Biochemist: The target is the phosphohistidine phosphatase SixA from Alteromonadaceae: MLFIMRHGEAEPPRFDDKSRQLTDNGRKQVTLAAQWLIDTYCDNRTIDLALVSPYRRTRQSFDMLSLDIAFNAMEISEDITPDGDPELVSDYLAARISSAQAKGKPIQRLMLVSHMPLVSYLVDTLSDAYTTSLFATASVAVIRYSVADGKGSLQAHYQGR

The starting minibinder is: MSRAEVRETRALVRALAVEGTRAAEQVMWEIYLQLQYKEKAGEISPLERELKAELERILADNW

In silico complex, binder last:
Amino acid sequence: MLFIMRHGEAEPPRFDDKSRQLTDNGRKQVTLAAQWLIDTYCDNRTIDLALVSPYRRTRQSFDMLSLDIAFNAMEISEDITPDGDPELVSDYLAARISSAQAKGKPIQRLMLVSHMPLVSYLVDTLSDAYTTSLFATASVAVIRYSVADGKGSLQAHYQGR
Amino acid sequence: MSRAEVRETRALVRALAVEGTRAAEQVMWEIYLQLQYKEKAGEISPLERELKAELERILADNW
């Protein structure tokens, strides 16, 4: 299972986009998204790996998720910033999941915490979706991913509240 | 898009930017993503590229 999340609502831009923080509403949005995940696709409250963009708002979104969901590992990824290349990300995911399987520690649940527009491109690249998937803040797409195919099936798309 | 359609869409984008709602943002993202797909396909016109650049400036607030 791949979970692709856009960060929660963030403050308006000031001097430095990378340092924009979540609003109080953004933190609430992420908490609601975590509860939705626990109720639907993450009932054991555990995710094996999170890849998190280095921006403040994506890191803070991960911190909020980790209040309710146990993450076995987390990595900061420079590849999933807003201008990231979805094909490069797809290649990395296939390699990372295959490597974990070969080591006898399969990744069953993997989450990306990233930004528009990249999250929309990732749904197109990683699934059989025909239409543009729009992400409100704190939205989560769920993909049943096949390493063998390098592609999967879009199972759900929760829109942030 | 035709030149007239680009002009109308640009006016719409500017109105949506002033409105500043979540719904307005989603419409602007939809237009932006369509233009991005056109550019990847090599089908984007110069006027469409200018509109895409304007959307990038507006949407940078929402990366």

Structural biologist: All the structures and binding outcomes here are computed rather than measured.

Biochemist: In the binder's second helix, E30 grazes target L134, and L33 rests against target Y121 and T132. Does E30G with L33E strengthen binding?

Structural biologist: No, predicted binding gets weaker, and no reliable pose emerges. Glycine may loosen the helix, or glutamate may resist burial beside Y121. The start remains the incumbent, our best design so far.

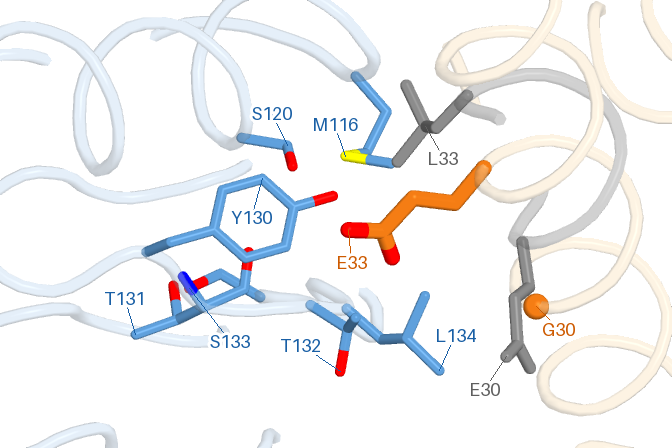
E30G and L33E near target T132 and L134, with old side chains gray, new ones orange and target residues blue. In every panel, a dashed line is a polar contact in that particular model; only those that persist from model to model count as bonds in the text.

Biochemist: Binder W29, on the same helix, lies against target M116 and P117. Is binding stronger or weaker with W29E?

Structural biologist: Weaker, in the prediction, with no dependable placement of the binder. A charged carboxylate is probably a poor substitute for a broad ring on that nonpolar patch.

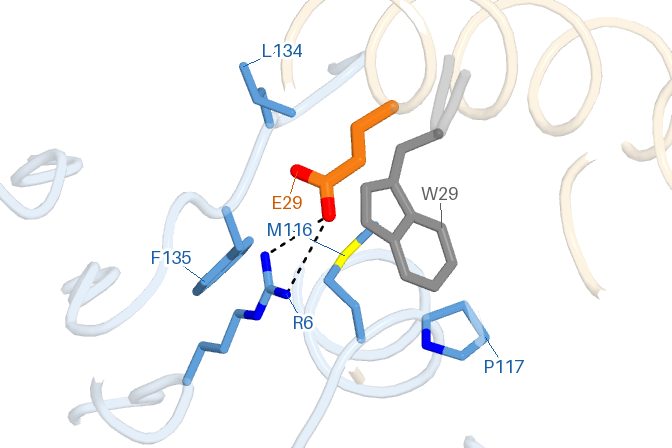
W29E beside target M116 and P117.

Biochemist: L33Q alone replaces the leucine touching target Y121 and T132. Does this variant bind less or more avidly than the incumbent?

Structural biologist: About equally avidly, as modelled, so the swap is dropped. Q33 touches and hydrogen-bonds to Y121. The binder shifts, gaining contacts with target L134 and A136 but losing others, including the salt bridge from its E25 to target R6. These changes may cancel.

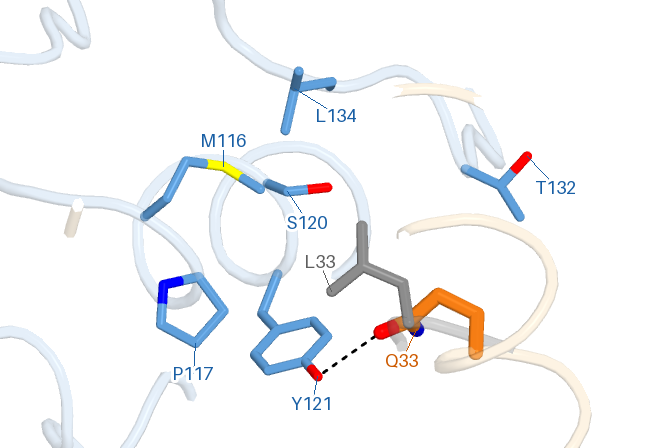
L33Q near target Y121, T132 and L134.

Biochemist: Binder R22, also in helix 2, hydrogen-bonds to the backbone of target R161, while W29 covers target M116 and P117. Is R22H with W29S favourable?

Structural biologist: No, it is predicted to be unfavourable, and the pose is uncertain. Losing the large ring is a plausible cause, though the histidine could contribute.

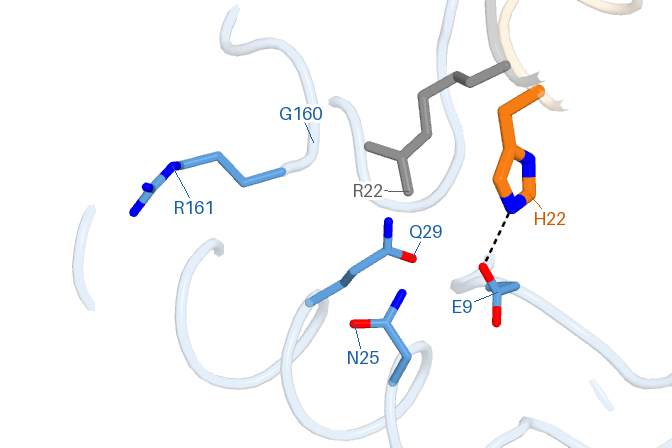
R22H near target G160 and R161.

Biochemist: Binder L33 meets target Y121 and T132, and its neighbour Q34 just brushes T132. Can L33V with Q34S be regarded as beneficial?

Structural biologist: No, the computed effect is detrimental, with no convincing complex. Both replacements are shorter and less inclined to form a helix, so either could be responsible.

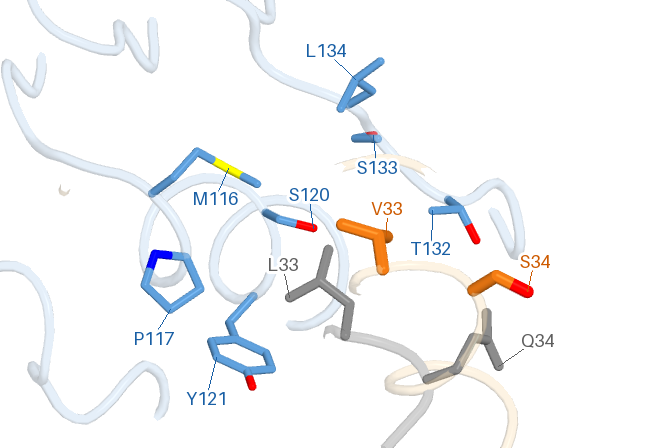
L33V and Q34S near target Y121 and T132.

Biochemist: Binder W29 sits on target M116 and P117, and N62, in the binder's terminal loop, hydrogen-bonds through its backbone to target R6. How's binding affected by W29A with N62D?

Structural biologist: Negatively, the prediction says, and no clear pose results. Alanine probably leaves the nonpolar patch uncovered, but the effect of N62D cannot be separated.

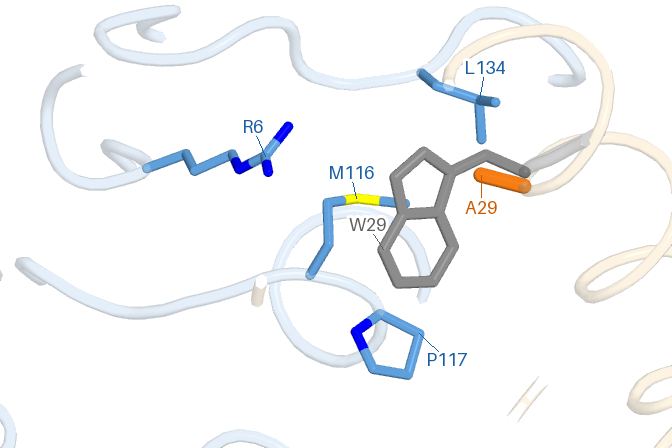
W29A near target R6, M116 and P117.

Biochemist: W29V keeps a hydrophobic residue where the tryptophan meets target M116 and P117. Does it strengthen binding?

Structural biologist: No, modelled binding weakens, and the binder cannot be placed reliably. Being hydrophobic seems insufficient here, since valine lacks the ring's reach and flat surface.

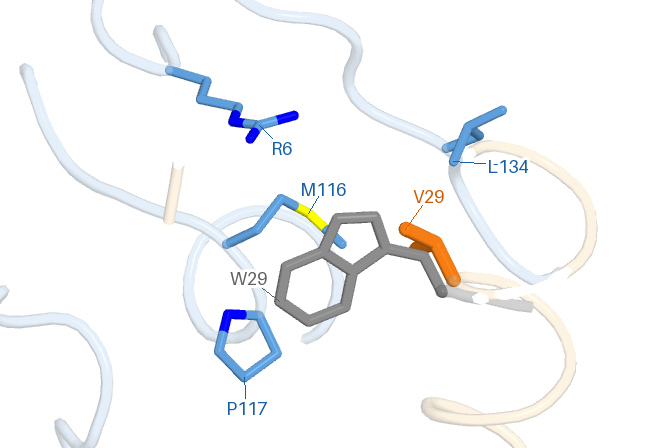
W29V beside target M116 and P117.

Biochemist: The binder's terminal W63 touches target P82 and P117, and its backbone hydrogen-bonds to target H7 and R57. Binder L33 contacts target Y121 and T132. Stronger or weaker with L33H and W63H?

Structural biologist: Weaker, by prediction, with the pose unresolved. Two hydrophobic side chains become more polar, and either change might cost packing.

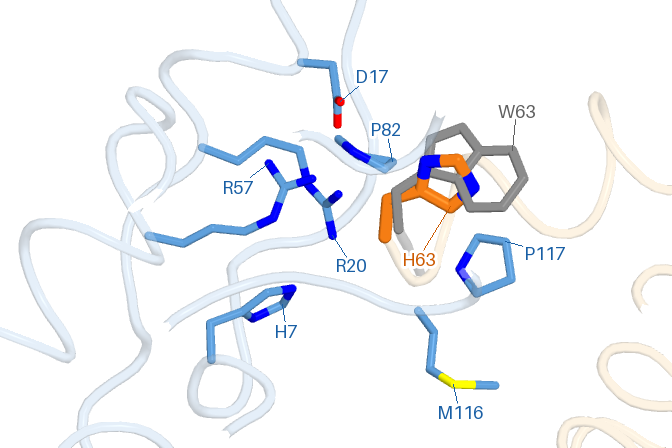
W63H among target H7, R57, P82 and P117.

Biochemist: E30A trims the glutamate skimming target L134, and W63R replaces the ring against target P82 and P117. Does that variant bind less or more avidly?

Structural biologist: Far more avidly, as predicted, and it becomes the incumbent. A30 nestles against L134. R63 keeps the P82 contact and both backbone hydrogen bonds, and adds a salt bridge to target D83. Binder R22 also settles against target R161. Charge pairing and closer nonpolar packing may both help, but neither swap is tested alone.

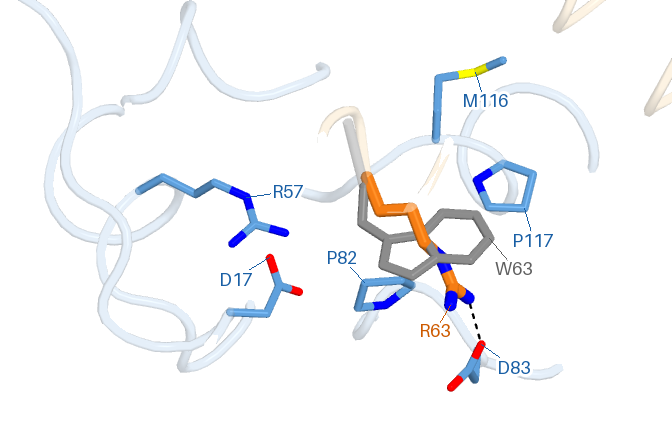
W63R near target D17, P82 and D83.

Biochemist: In the binder's loop, D61 touches target P13 and makes a backbone hydrogen bond to target R20. W29 still covers target M116 and P117. Is W29T with D61P a favourable change?

Structural biologist: No, it is computed to be strongly unfavourable, leaving no trustworthy pose. Threonine's small size is the likelier problem, given the other W29 variants, although this pair cannot establish that.

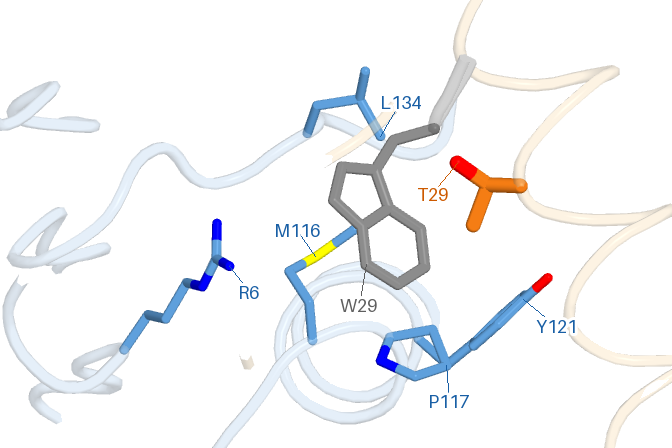
W29T near target M116, P117 and Y121.

Biochemist: Binder R22 now lies against target R161 and hydrogen-bonds to the target backbone there and at G160. D61 contacts target P13 and R20. Is R22E with D61P beneficial?

Structural biologist: No, it is predicted to be inconsequential, so the incumbent stays. E22 only skims target A136 and T137, while P61 preserves both loop contacts. The arginine's hydrogen bonds appear dispensable in this combination.

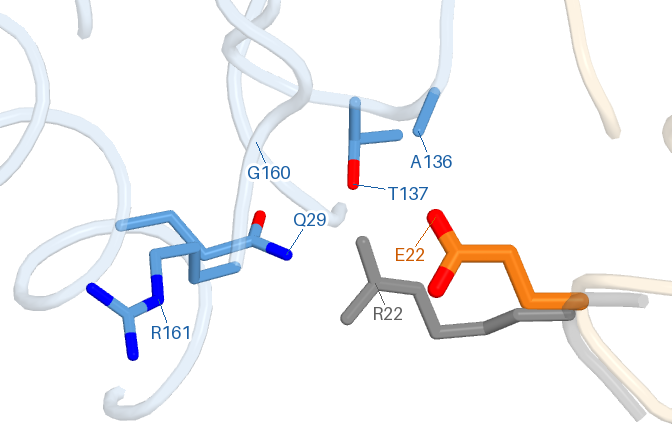
R22E near target A136, T137, G160 and R161.

Biochemist: On binder helix 2, Y32 leans on target P117, and L33 now touches target S120, Y121 and T132. How's binding affected by Y32W with L33T?

Structural biologist: Negatively, in the model. W32 spreads across target M116, P117, S120 and Y121, while T33 meets target T132 and L134. The binder shifts, and its R22 leaves target G160 and R161 for a salt bridge with target E9. The bulkier ring may displace the helix, or threonine may fill the leucine's space poorly.

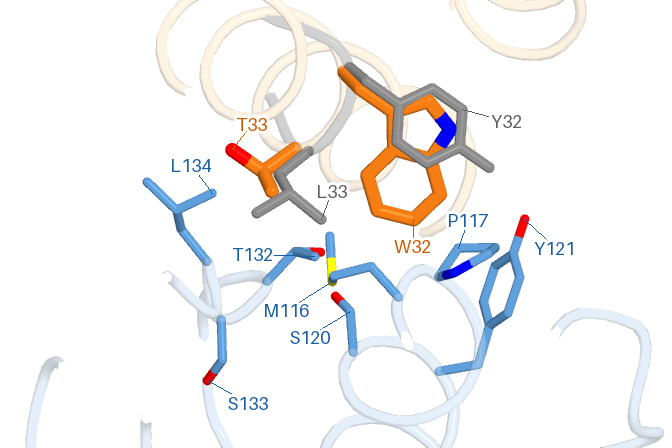
Y32W and L33T near target P117, Y121 and T132, with the old binder laid onto the new pose.

Biochemist: Back in the incumbent, binder R22 hydrogen-bonds to target G160 and R161, and D61 contacts target P13 and R20. Does R22D with D61L strengthen binding?

Structural biologist: No, binding is expected to weaken. D22 makes no lasting contact, and L61 keeps P13 but loses the hydrogen bond to R20. Those losses may outweigh a new salt bridge from binder R63 to target D17, though I cannot say which swap matters more.

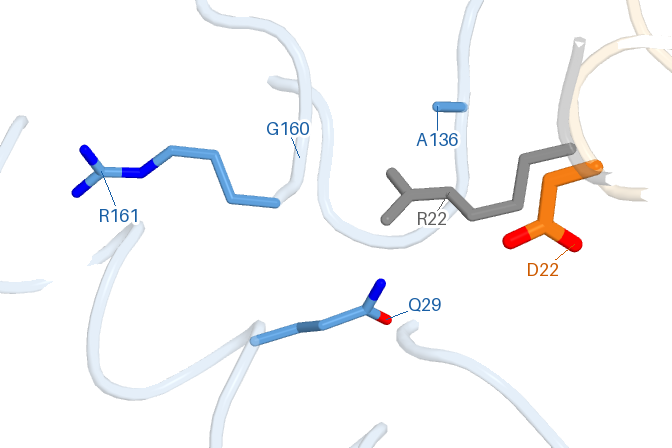
R22D near target A136, G160 and R161.

Biochemist: L33I changes the branching of the side chain against target S120, Y121 and T132. Is binding stronger or weaker?

Structural biologist: Stronger, as computed, making this the new incumbent. I33 keeps the contacts with Y121 and T132. Binder Y37 now rests on Y121 too, while binder R22 no longer lies against target R161. Isoleucine's shape may let the helix fit more snugly around that tyrosine.

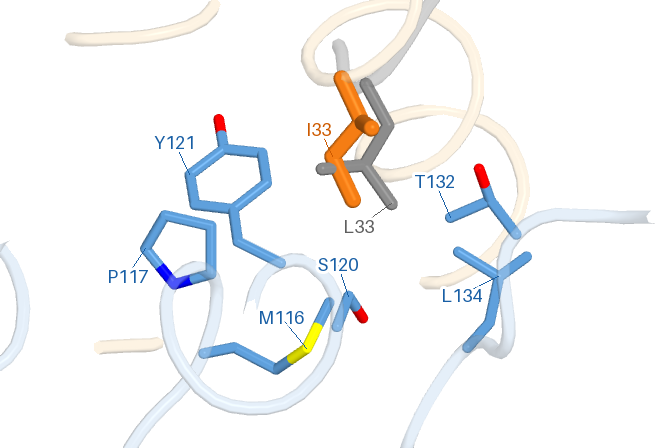
L33I beside target S120, Y121 and T132.

Biochemist: In the same helix, binder Q26 lightly brushes target L134, F135, A136 and Q159, and binder Q36 lies against target Y121. With Q26L and Q36S, does the variant bind less or more avidly?

Structural biologist: More avidly, by prediction, and both swaps join the incumbent. L26 sits against L134 and A136, and S36 hydrogen-bonds to Y121. Leucine plausibly suits that nonpolar surface, and serine offers the tyrosine a polar partner, but their contributions cannot be separated.

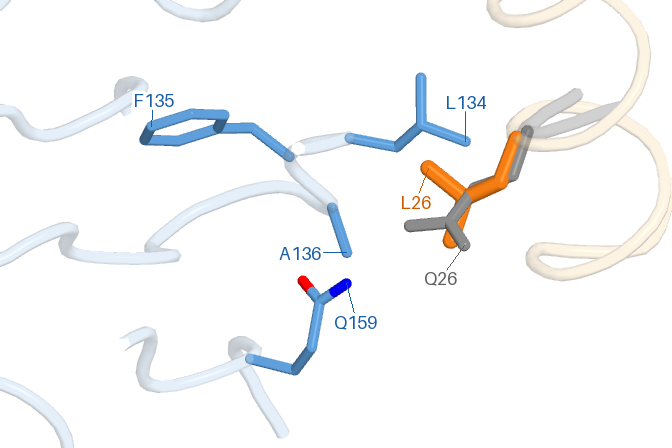
Q26L near target L134, F135, A136 and Q159.

Biochemist: Binder R22 now touches target A136 and hydrogen-bonds to the backbone of target G160, while W29 remains on target M116 and P117. Is R22Y with W29V favourable?

Structural biologist: No, the prediction is strongly unfavourable, with no settled pose. W29V is also harmful alone in the starting design, so the missing tryptophan is the likely cause. The tyrosine's part is unknown.

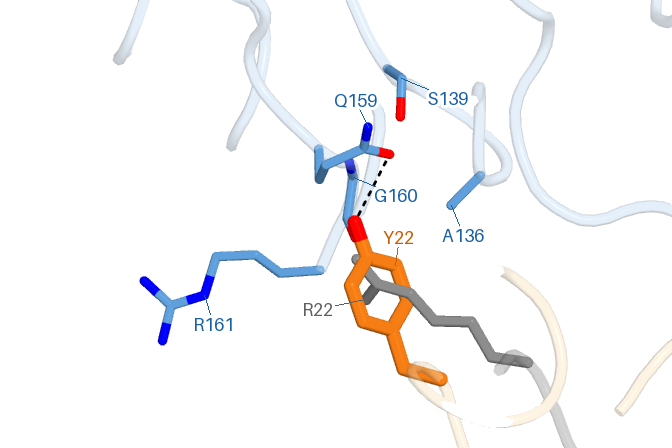
R22Y near target A136, G160 and R161.

Biochemist: Binder D61 still touches target P13, with its backbone hydrogen-bonded to target R20. Can D61P by itself be regarded as beneficial?

Structural biologist: No, modelled binding is about the same, and the swap is not kept. P61 retains both contacts, although binder R63 loses its backbone hydrogen bond to target H7. The aspartate's charge seems unnecessary, which also points to W29T as the culprit in its earlier pairing with D61P.

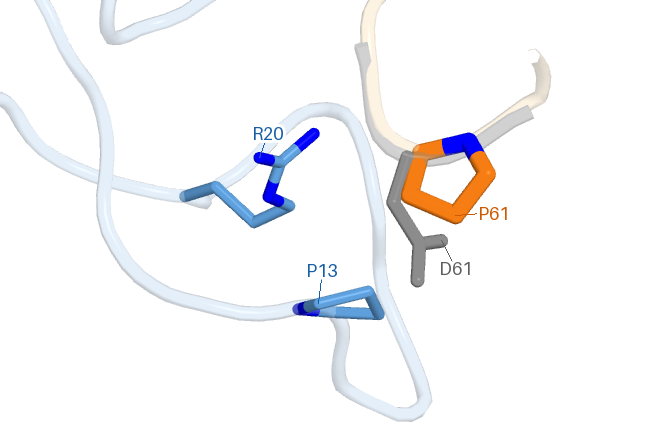
D61P beside target P13 and R20.

Biochemist: Which design comes out best overall?

Structural biologist: The one carrying Q26L, E30A, L33I, Q36S and W63R. It is predicted to bind far better than the start, with a confidently modelled interface. Its sequence is: MSRAEVRETRALVRALAVEGTRAAELVMWAIYIQLSYKEKAGEISPLERELKAELERILADNR

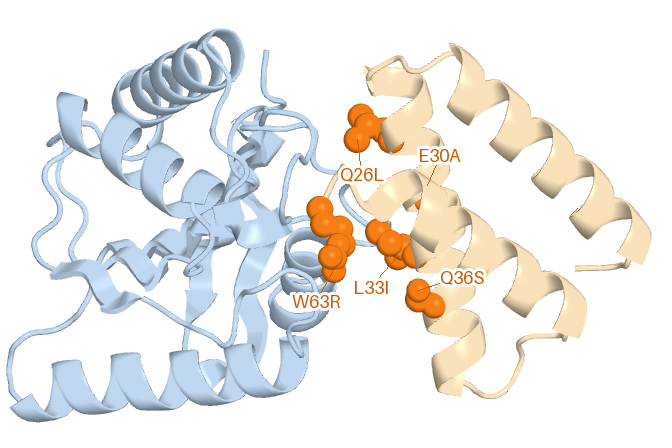
The whole final complex, with the target pale blue, the binder pale orange and the side chains that differ from the start as orange spheres.

Biochemist: What does this target want from a binder?

Structural biologist: The predictions favour a helix with a nonpolar face centred on W29, whose broad ring covers target M116 and P117, with binder Y32 alongside. They prefer isoleucine at binder position 33, against target Y121 and T132. Binder L26 and A30 cover target L134, though each arrives with a second swap. Polar contacts border this face, pairing binder E25, S36, Y37 and K40 with target R6, Y121, D124 and E87, respectively.

The favoured terminal loop, binder residues 61 to 63, offers its backbone to target R20, R6, H7 and R57, and ends in an arginine that pairs with target D17 and D83. Binder positions 22 and 61 allow some freedom, since proline at 61 is tolerated with or without glutamate at 22, but R22D with D61L fares worse. So do the variants with glutamate, valine, histidine or threonine at 33, each alongside another swap. Above all, the predictions argue against a small or charged residue at 29, because every variant that gives up that tryptophan loses a reliable pose.